Nanobody edits against the Holliday junction resolvase RusA

An isoleucine on a strand of the target stands out at this site, approached by both CDR1 and CDR3 of the starting nanobody. The target is RusA, a prophage-encoded Holliday junction resolvase from Agromyces, and the sequence shown may be one domain of it. All structures and binding effects here, however plausible, are computed and have not been measured.

Target: MSDRWEPIVTFIVPGRPKPKGRPRFTKRGHAYTPQSTRDAEKQVVDLFELAAPLWEPTLEDVRLTLDVCFQHGRVADLDNVAKLISDALNGWAWVDDRQIRKLEVNGFENAGDRAGVVVSFAIYKGES

Starting nanobody: EVKLVESGGGLVQPGGSLRLSCAASGSISDFYVVGWYRQTPGKQRDLVADILISGTTLYGDSVKGRFTISRDNTKNTVYLQMNSLKPEDTAVYYCYGIGPGNEIYWGQGTQVTVSS

Folding the sequences together gives this model.
């Protein structure tokens, strides 16, 4: 018996993979998200919307598969890259991050002009 | 300009097998995703299978366990092995690839007909 997954969309976030930035704090101690992280998350949402127009956030369990391709050097920060993608798509692709039942993240070094993140999103269809 | 050329379609009996090939005129390793869609008349195209740059394979629900996608970078070709074919697999099968700017390249399609 194996789980069945319906693929919904695959798209590419081009350029150097960007990790989720650490929260920053105001002088009064309030946490905020850095502008660079907000910009990167907006890019992910914009690319998702182009790839899956009219998609409404699903309540189904989700499989998210990421191929993280670095231009040169060693693979780094895979978990934080995945966090940026999942945080960006939360509320757009699915309702709540707890729906992510399966997460696969693969790193590639020395991708050259192919630096980027391949994002593949699927929903759970039950056991076969 | 990269061109994708499918081959291997045809008429086959239920339970039979076919192997589709997709040859690229440029380097297939330039694509982040290569795969197959199929379309029956009057319906939206369905994802059949993807192979990602990592080698990860993703399959449509209706074909998982029966179809296998593979890639041979030395021959610049992607394959779709289709086993245990059913009449509902009858469709035009399109090879496709996704490049760095989310450009989608399509082949012209090859007809697969499963009929007794």
């Amino acid at each position: 018996m194996s789980d069945r997954w319906e693929p919904i969309v695959t798209f590419i976030v081009p350029g150097r993979p960007k990790p989720k930035g650490r929260p920053r704090f105001t002088k009064r101690g309030h946490a905020y998200t850095p502008q660079s992280t907000r910009d990167a998350e907006k890019q992910v949402v914009d690319l998702f919307e182009l790839a899956a127009p009219l998609w409404e956030p699903t309540l189904e369990d989700v499989r998210l598969t990421l191929d993280v391709c670095f231009q040169h050097g060693r693979v780094a920060d895979l978990d934080n890259v995945a966090k940026l993608i999942s945080d960006a798509l939360n509320g757009w692709a699915w309702v709540d991050d707890r729906q992510i039942r399966k997460l696969e993240v693969n790193g590639f070094e020395n991708a050259g002009d192919r630096a980027g993140v391949v994002v593949s999103f699927a929903i759970y269809k039950g056991e076969s | 300009e990269v061109k994708l050329v499918e081959s291997g379609g045809g008429l086959v009996q239920p339970g039979g097998s076919l192997r589709l090939s997709c040859a690229a005129s440029g380097s297939i390793s330039d694509f982040y995703v290569v795969g197959w869609y199929r379309q029956t008349p009057g319906k939206q195209r369905d994802l059949v299978a993807d192979i990602l740059i990592s080698g990860t394979t993703l399959y449509g629900d209706s074909v998982k366990g029966r179809f296998t996608i593979s890639r041979d970078n030395t021959k610049n070709t992607v394959y779709l092995q289709m086993n245990s074919l059913k009449p509902e697999d009858t469709a035009v099968y399109y090879c496709y690839g996704i490049g760095p700017g989310n450009e989608i390249y399509w082949g012209q399609g090859t007809q697969v007909t499963v009929s007794s």

Numbering runs sequentially along each chain and follows no antibody scheme. The isoleucine is target Ile12, and binder Tyr32, Ile98 and Asn102 rest against it. In CDR2, binder Leu52, Ile53 and Ser54 gather around target Asp67, while Thr56 hydrogen-bonds to target Asn106. From the framework, Leu47 lies on target Pro7 and Asp61 forms a salt bridge with target Arg4. Each mutant carries one new edit to the binder and is compared with the incumbent, the best design so far.

1. With p.Tyr32Leu in CDR1, the mutant is expected to be a weaker binder. The tyrosine lies against target Ile12, Arg114 and Val118 and hydrogen-bonds to the backbone of Arg114 and Ala115. Leucine has neither ring nor hydroxyl, but the mutant cannot be placed reliably on the target, so it is unclear which loss matters.

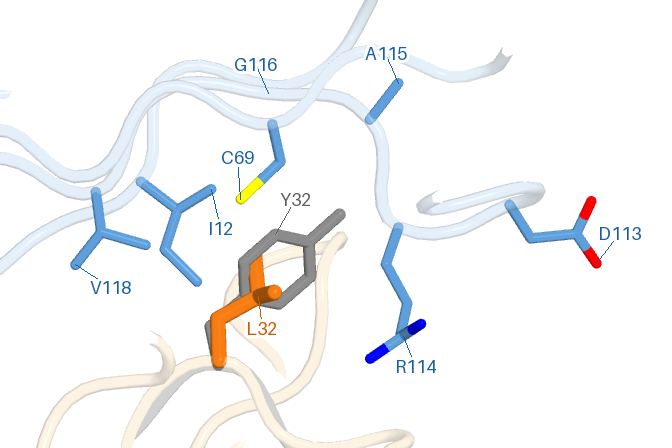
The p.Tyr32Leu edit near target Ile12, Arg114 and Val118, with the old side chain gray, the new one orange and target residues blue. The close-ups each come from a single predicted structure, whose polar contacts are dashed; the discussion ignores those that don't recur across predictions.

2. In CDR2, p.Asp50Thr is predicted to impair binding. The aspartate only grazes target Thr10, and threonine makes no consistent contact with the target. So small a change in contacts does not explain the result.

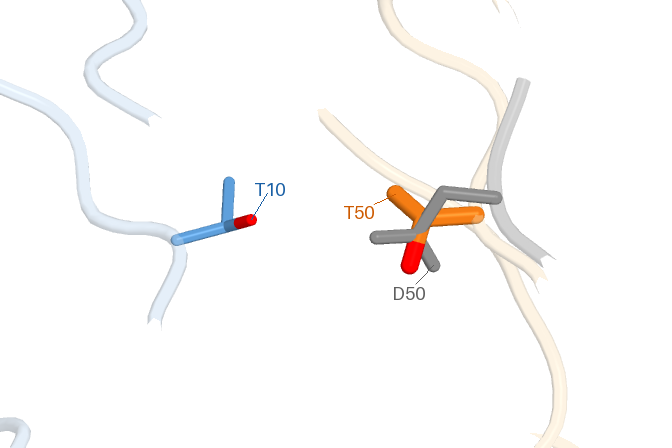
The p.Asp50Thr edit beside target Thr10.

3. The CDR2 edit p.Ile53Val is expected to hurt. Isoleucine rests on target Asp67, Phe108 and Arg114, whereas the valine mutant has no dependable modelled position. Valine keeps the branching but is a carbon shorter, so it may fall short of the surface that isoleucine covers.

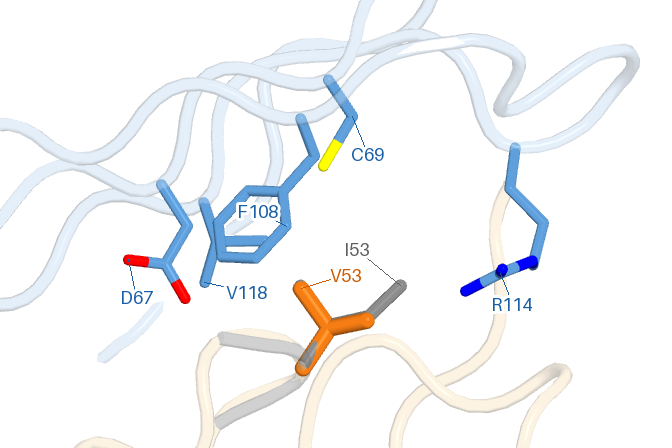
The p.Ile53Val edit with target Asp67, Phe108 and Arg114.

4. The modelled interface improves with p.Ile98Met in CDR3. Old and new side chains both lie against target Ile12, so the gain involves no new partner. Methionine is unbranched and more flexible, and it may fit that hydrophobic neighbor more closely. This mutant becomes the incumbent.

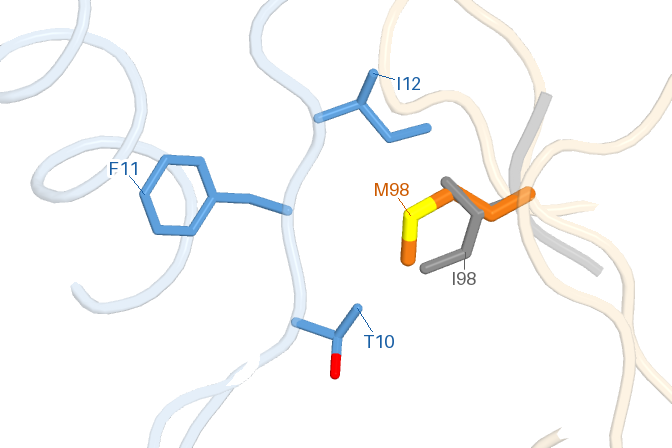
The p.Ile98Met edit next to target Thr10, Phe11 and Ile12.

5. At the end of CDR2, p.Tyr59Met is predicted to diminish binding. Either residue merely brushes target Pro7. Elsewhere, binder Asp30 gains a salt bridge with target Arg114, while binder Ile53 loses contact with that arginine. The tyrosine may help hold CDR2 in shape, though its own contacts offer no explanation.

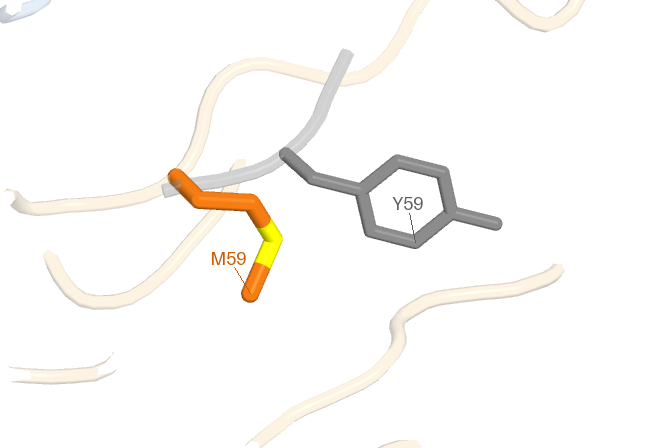
The p.Tyr59Met edit, with no target residue near enough to draw.

6. The p.Tyr32Lys mutant is expected to be a much weaker binder. It has no trustworthy placement to compare with the tyrosine's packing and backbone hydrogen bonds. A likely difficulty is that lysine brings a positive charge close to target Arg114 and to the nonpolar Ile12 and Val118.

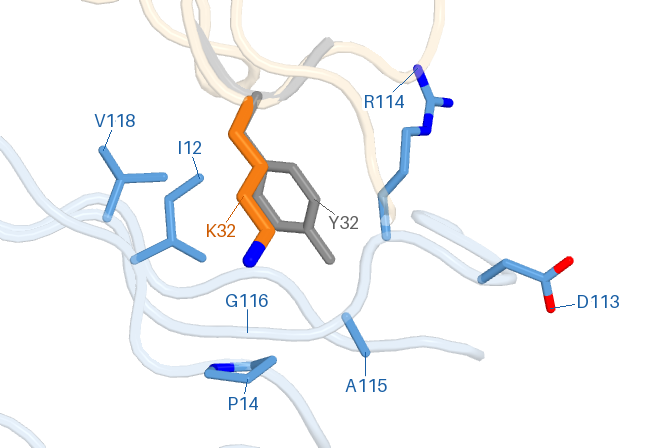
The p.Tyr32Lys variant laid onto the earlier design's pose, near target Ile12, Arg114 and Val118.

7. With p.Gly99Leu in CDR3, the modelled interface deteriorates. Glycine has only marginal contact with target Ile12, and leucine does no more. The added bulk finds no partner, and the loop may depend on backbone angles that glycine adopts more easily.

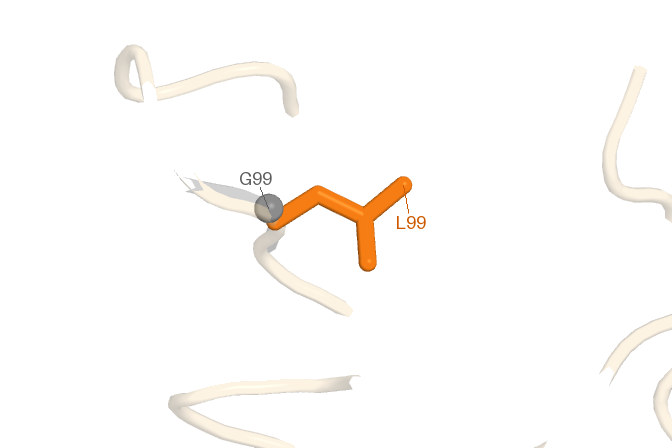
The p.Gly99Leu edit, with no target residue close enough to show.

8. Also in CDR3, p.Gly101Tyr is predicted to boost binding. Glycine has no lasting contact with the target, but tyrosine settles on target Pro14. Aromatic rings pair well with proline, which plausibly accounts for the gain. Relative to the incumbent, binder Ile53 also picks up contact with target Asp67 and Cys69, and binder Asp61 adds a backbone hydrogen bond to target Glu6. The mutant takes over as incumbent, carrying Met98 and Tyr101.

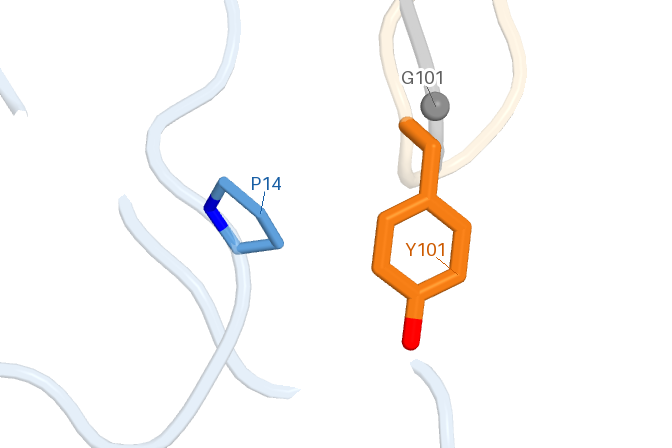
The p.Gly101Tyr edit beside target Pro14.

9. The CDR2 edit p.Thr56Tyr is expected to hurt badly. Threonine hydrogen-bonds to target Asn106, whereas tyrosine hydrogen-bonds to target Arg63 and leans on Arg63 and Thr65. Binder Asp61 meanwhile loses its packing on target Arg4 and moves away from Glu6, giving up the backbone hydrogen bond along with an unfavorable pairing of acids. The ring may find its new partners only by shifting this side of the nanobody.

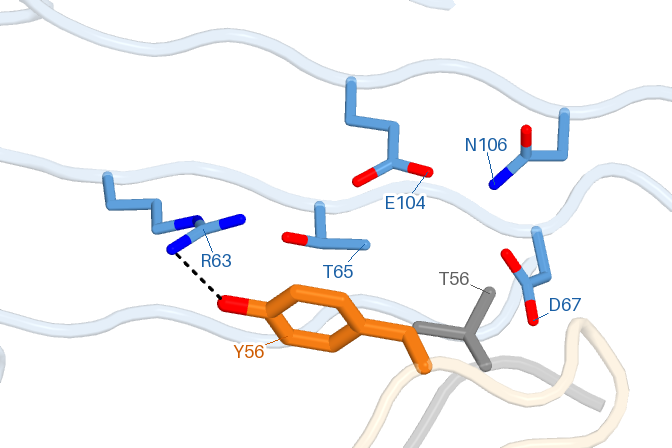
The p.Thr56Tyr edit among target Arg63, Thr65 and Asn106.

10. In CDR3, p.Asn102Val is predicted to impair binding severely. Asparagine both rests on target Ile12 and hydrogen-bonds to its backbone, and the valine mutant takes up no reliable position. Valine's side chain cannot hydrogen-bond, which suggests that this polar link helps locate the loop.

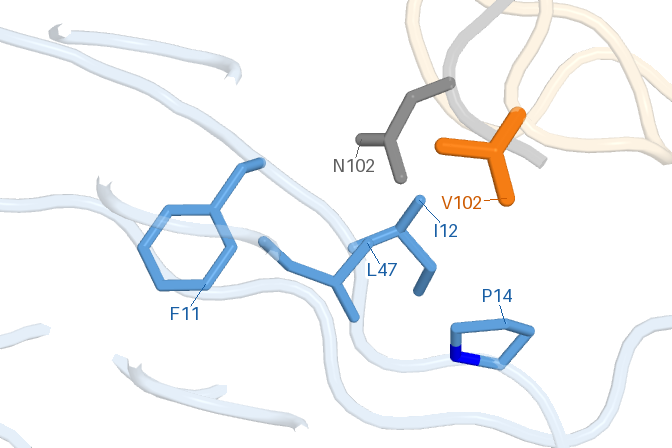
The p.Asn102Val edit near target Phe11, Ile12 and Pro14.

11. With p.Tyr32Ile, predicted binding is about unchanged, and the incumbent stays. In the incumbent, tyrosine contacts target Ile12 and Val118 and hydrogen-bonds to the Arg114 backbone. Isoleucine lies on Ile12 and Arg114 without that bond. Binder Thr56 gains a hydrogen bond to target Asp67 and binder Leu58 meets target Thr65, while binder Ile53 leaves target Asp67 and Cys69 and binder Asp61 loses its bond to target Glu6. These shifts may offset each other. They do not explain why leucine, tried on the starting design, fares worse.

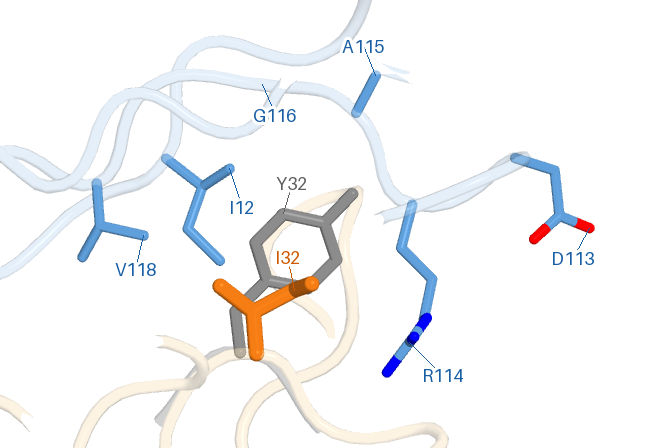
The p.Tyr32Ile edit with target Ile12, Arg114 and Val118.

12. The modelled interface deteriorates sharply with p.Ile53Trp. The incumbent's isoleucine sits on target Asp67 and Cys69. Tryptophan keeps Cys69 and reaches target Phe108, Ala111 and Arg114, but leaves Asp67. Binder Leu52 also loses Asp67, and binder Asp61 parts from target Glu6. Taken with the valine result, this suggests a space suited to isoleucine's size, where a large ring displaces its neighbors.

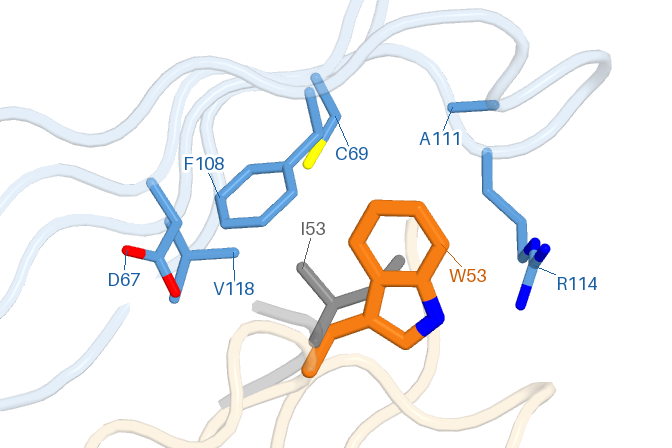
The p.Ile53Trp edit among target Asp67, Cys69, Phe108, Ala111 and Arg114.

13. The p.Tyr32Gln mutant is expected to be neither a stronger nor a weaker binder, so it is not kept. Glutamine preserves the contact with target Ile12 and the hydrogen bond to the Arg114 backbone, and it trades packing on Val118 for packing on Arg114. Binder Leu58 gains target Thr65, while binder Ile53 loses target Asp67 and Cys69. A neutral polar side chain appears to be tolerated here.

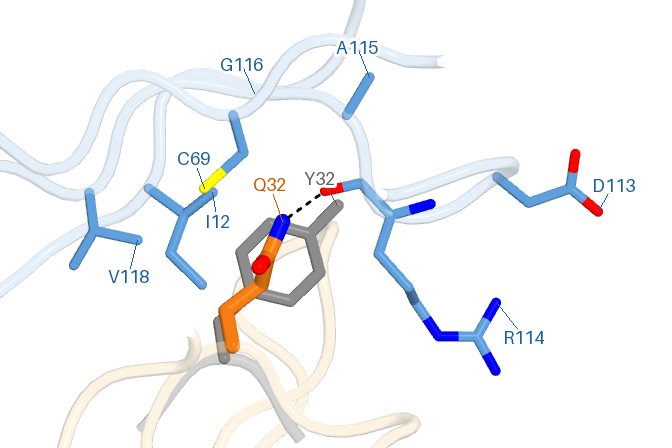
The p.Tyr32Gln edit near target Ile12, Arg114 and Val118.

14. Removing the hydroxyl with p.Tyr32Phe is predicted to improve binding. The hydrogen bond to the target Arg114 backbone disappears. The ring keeps target Ile12 and Val118 and now also lies against Cys69, Arg114, Ala115 and Gly116. It probably nests more fully between the strands and the loop once there is no hydroxyl to accommodate. Phe32 joins Met98 and Tyr101 in the new incumbent.

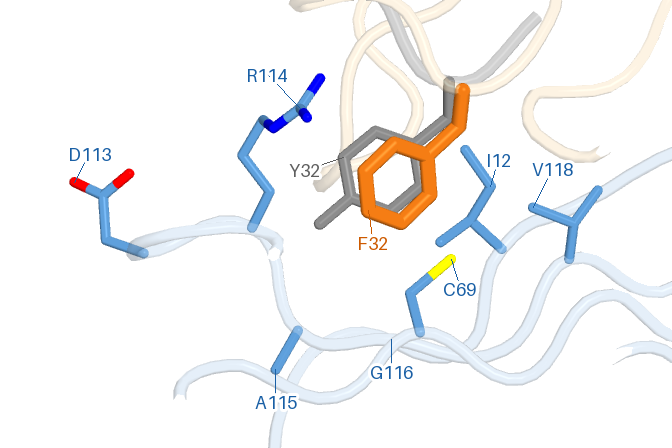
The p.Tyr32Phe edit among target Ile12, Cys69, Arg114, Ala115, Gly116 and Val118.

15. In CDR1, p.Asp30Tyr is expected neither to help nor to hurt appreciably. Aspartate only skims target Arg114, and the tyrosine mutant makes a backbone hydrogen bond with it. The acid seems to contribute little despite the nearby positive charge, and the ring adds no packing. The incumbent keeps Asp30.

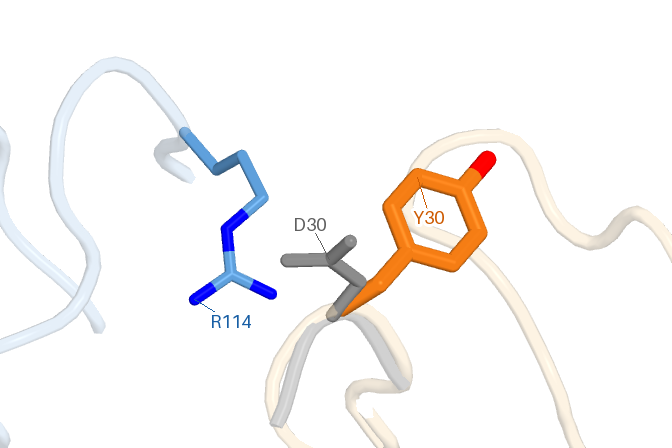
The p.Asp30Tyr edit beside target Arg114.

16. The edit p.Asn102Ile is predicted to diminish binding greatly. Asparagine's packing on target Ile12 and its hydrogen bond to that residue's backbone both vanish. Isoleucine lies on target Pro14 instead, and binder Tyr101 loses its hold on the proline. As with valine, a branched hydrocarbon seems unable to replace the amide.

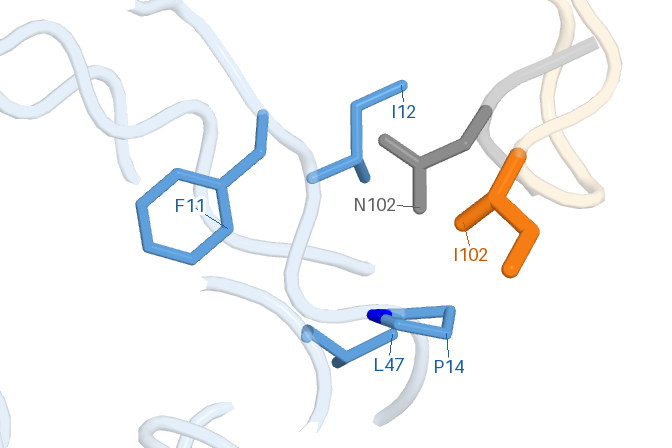
The p.Asn102Ile edit near target Phe11, Ile12 and Pro14.

17. With p.Phe32Asp, a weaker binder is expected. Aspartate still touches target Ile12 and forms a salt bridge with Arg114, but the ring's contacts with target Cys69, Ala115, Gly116 and Val118 are gone. The charge pair apparently cannot repay the lost packing, and a carboxylate is costly to bury beside nonpolar groups.

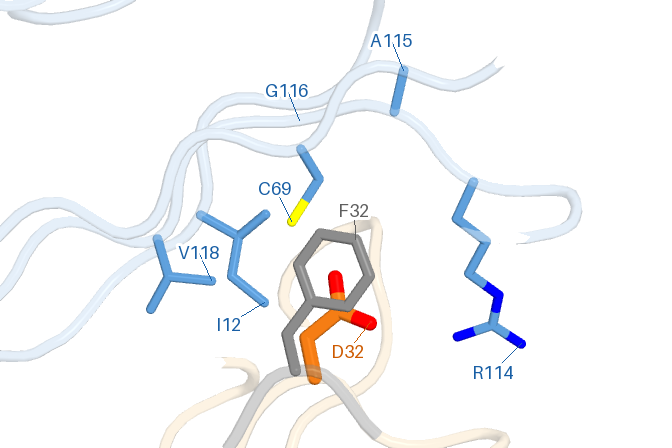
The p.Phe32Asp edit with target Ile12, Cys69, Arg114 and Val118.

18. The CDR2 edit p.Leu58Met is expected to hurt. Leucine sits just at the edge of contact with target Pro7, Arg63, Thr65 and Ser120, while methionine presses on Thr65 and Ser120. The closer contact does not explain the loss, although a flexible nonpolar chain may gain little from these small polar partners.

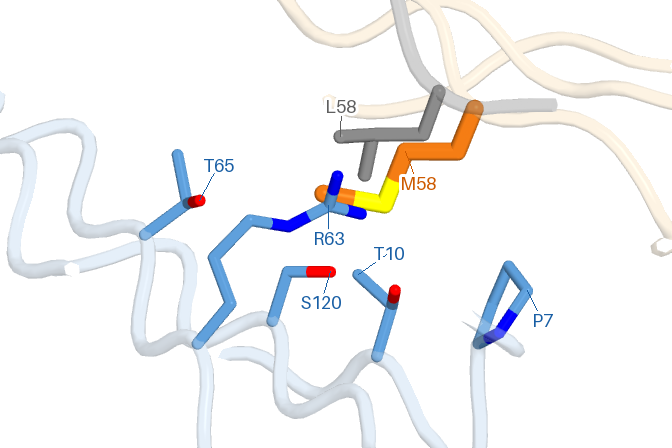
The p.Leu58Met edit near target Pro7, Arg63, Thr65 and Ser120.

The best design overall is mutant 14, which combines p.Tyr32Phe, p.Ile98Met and p.Gly101Tyr. It is expected to be a much stronger binder than the starting nanobody, and its interface is modelled with confidence.

Final nanobody: EVKLVESGGGLVQPGGSLRLSCAASGSISDFFVVGWYRQTPGKQRDLVADILISGTTLYGDSVKGRFTISRDNTKNTVYLQMNSLKPEDTAVYYCYGMGPYNEIYWGQGTQVTVSS

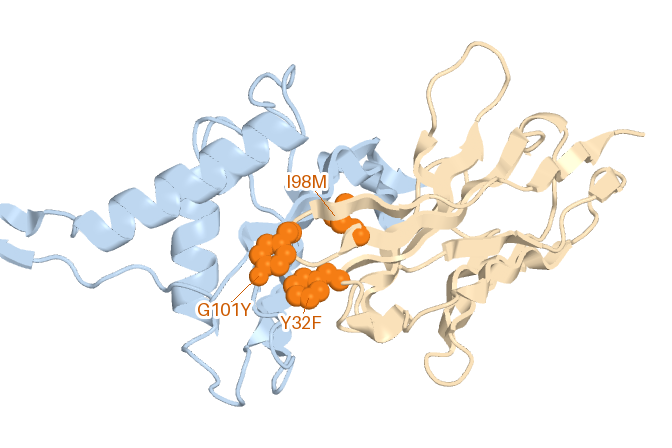
The whole final complex, with the target pale blue, the binder pale orange and the side chains that differ from the start as orange spheres.

Against this target, the predictions favor close nonpolar packing around Ile12, supported by well-placed hydrogen bonds. At binder position 32 they prefer phenylalanine, which spans target Ile12, Cys69, Val118 and the stretch from Arg114 to Gly116. Tyrosine, isoleucine and glutamine are roughly equivalent alternatives a step below it, while leucine, aspartate and especially lysine are disfavored. In CDR3 they favor methionine at 98 against target Ile12, tyrosine at 101 against target Pro14, and asparagine at 102 for its bond to the Ile12 backbone.

In CDR2, the predictions favor isoleucine at 53, over target Asp67, Cys69 and Phe108, and the small, polar Thr56 facing target Asn106. Binder Leu52 and Ser54 also engage target Asp67, binder Leu47 covers target Pro7, and binder Asp61 pairs with target Arg4, though none of these is tested by an edit. Like charges remain close between binder Asp61 and target Glu6, and between binder Lys64 and target Arg63, with unknown cost.

The predictions argue most strongly against lysine at 32, large rings at 53 or 56, and branched hydrocarbons at 102. They also favor keeping binder Asp50, Leu58, Tyr59 and Gly99 over the replacements tried, even though these residues scarcely meet the target. A new salt bridge or hydrogen bond is not enough for a predicted gain here, and the favored edits all place a nonpolar or aromatic side chain on target Ile12 or Pro14 while keeping the Asn102 backbone link.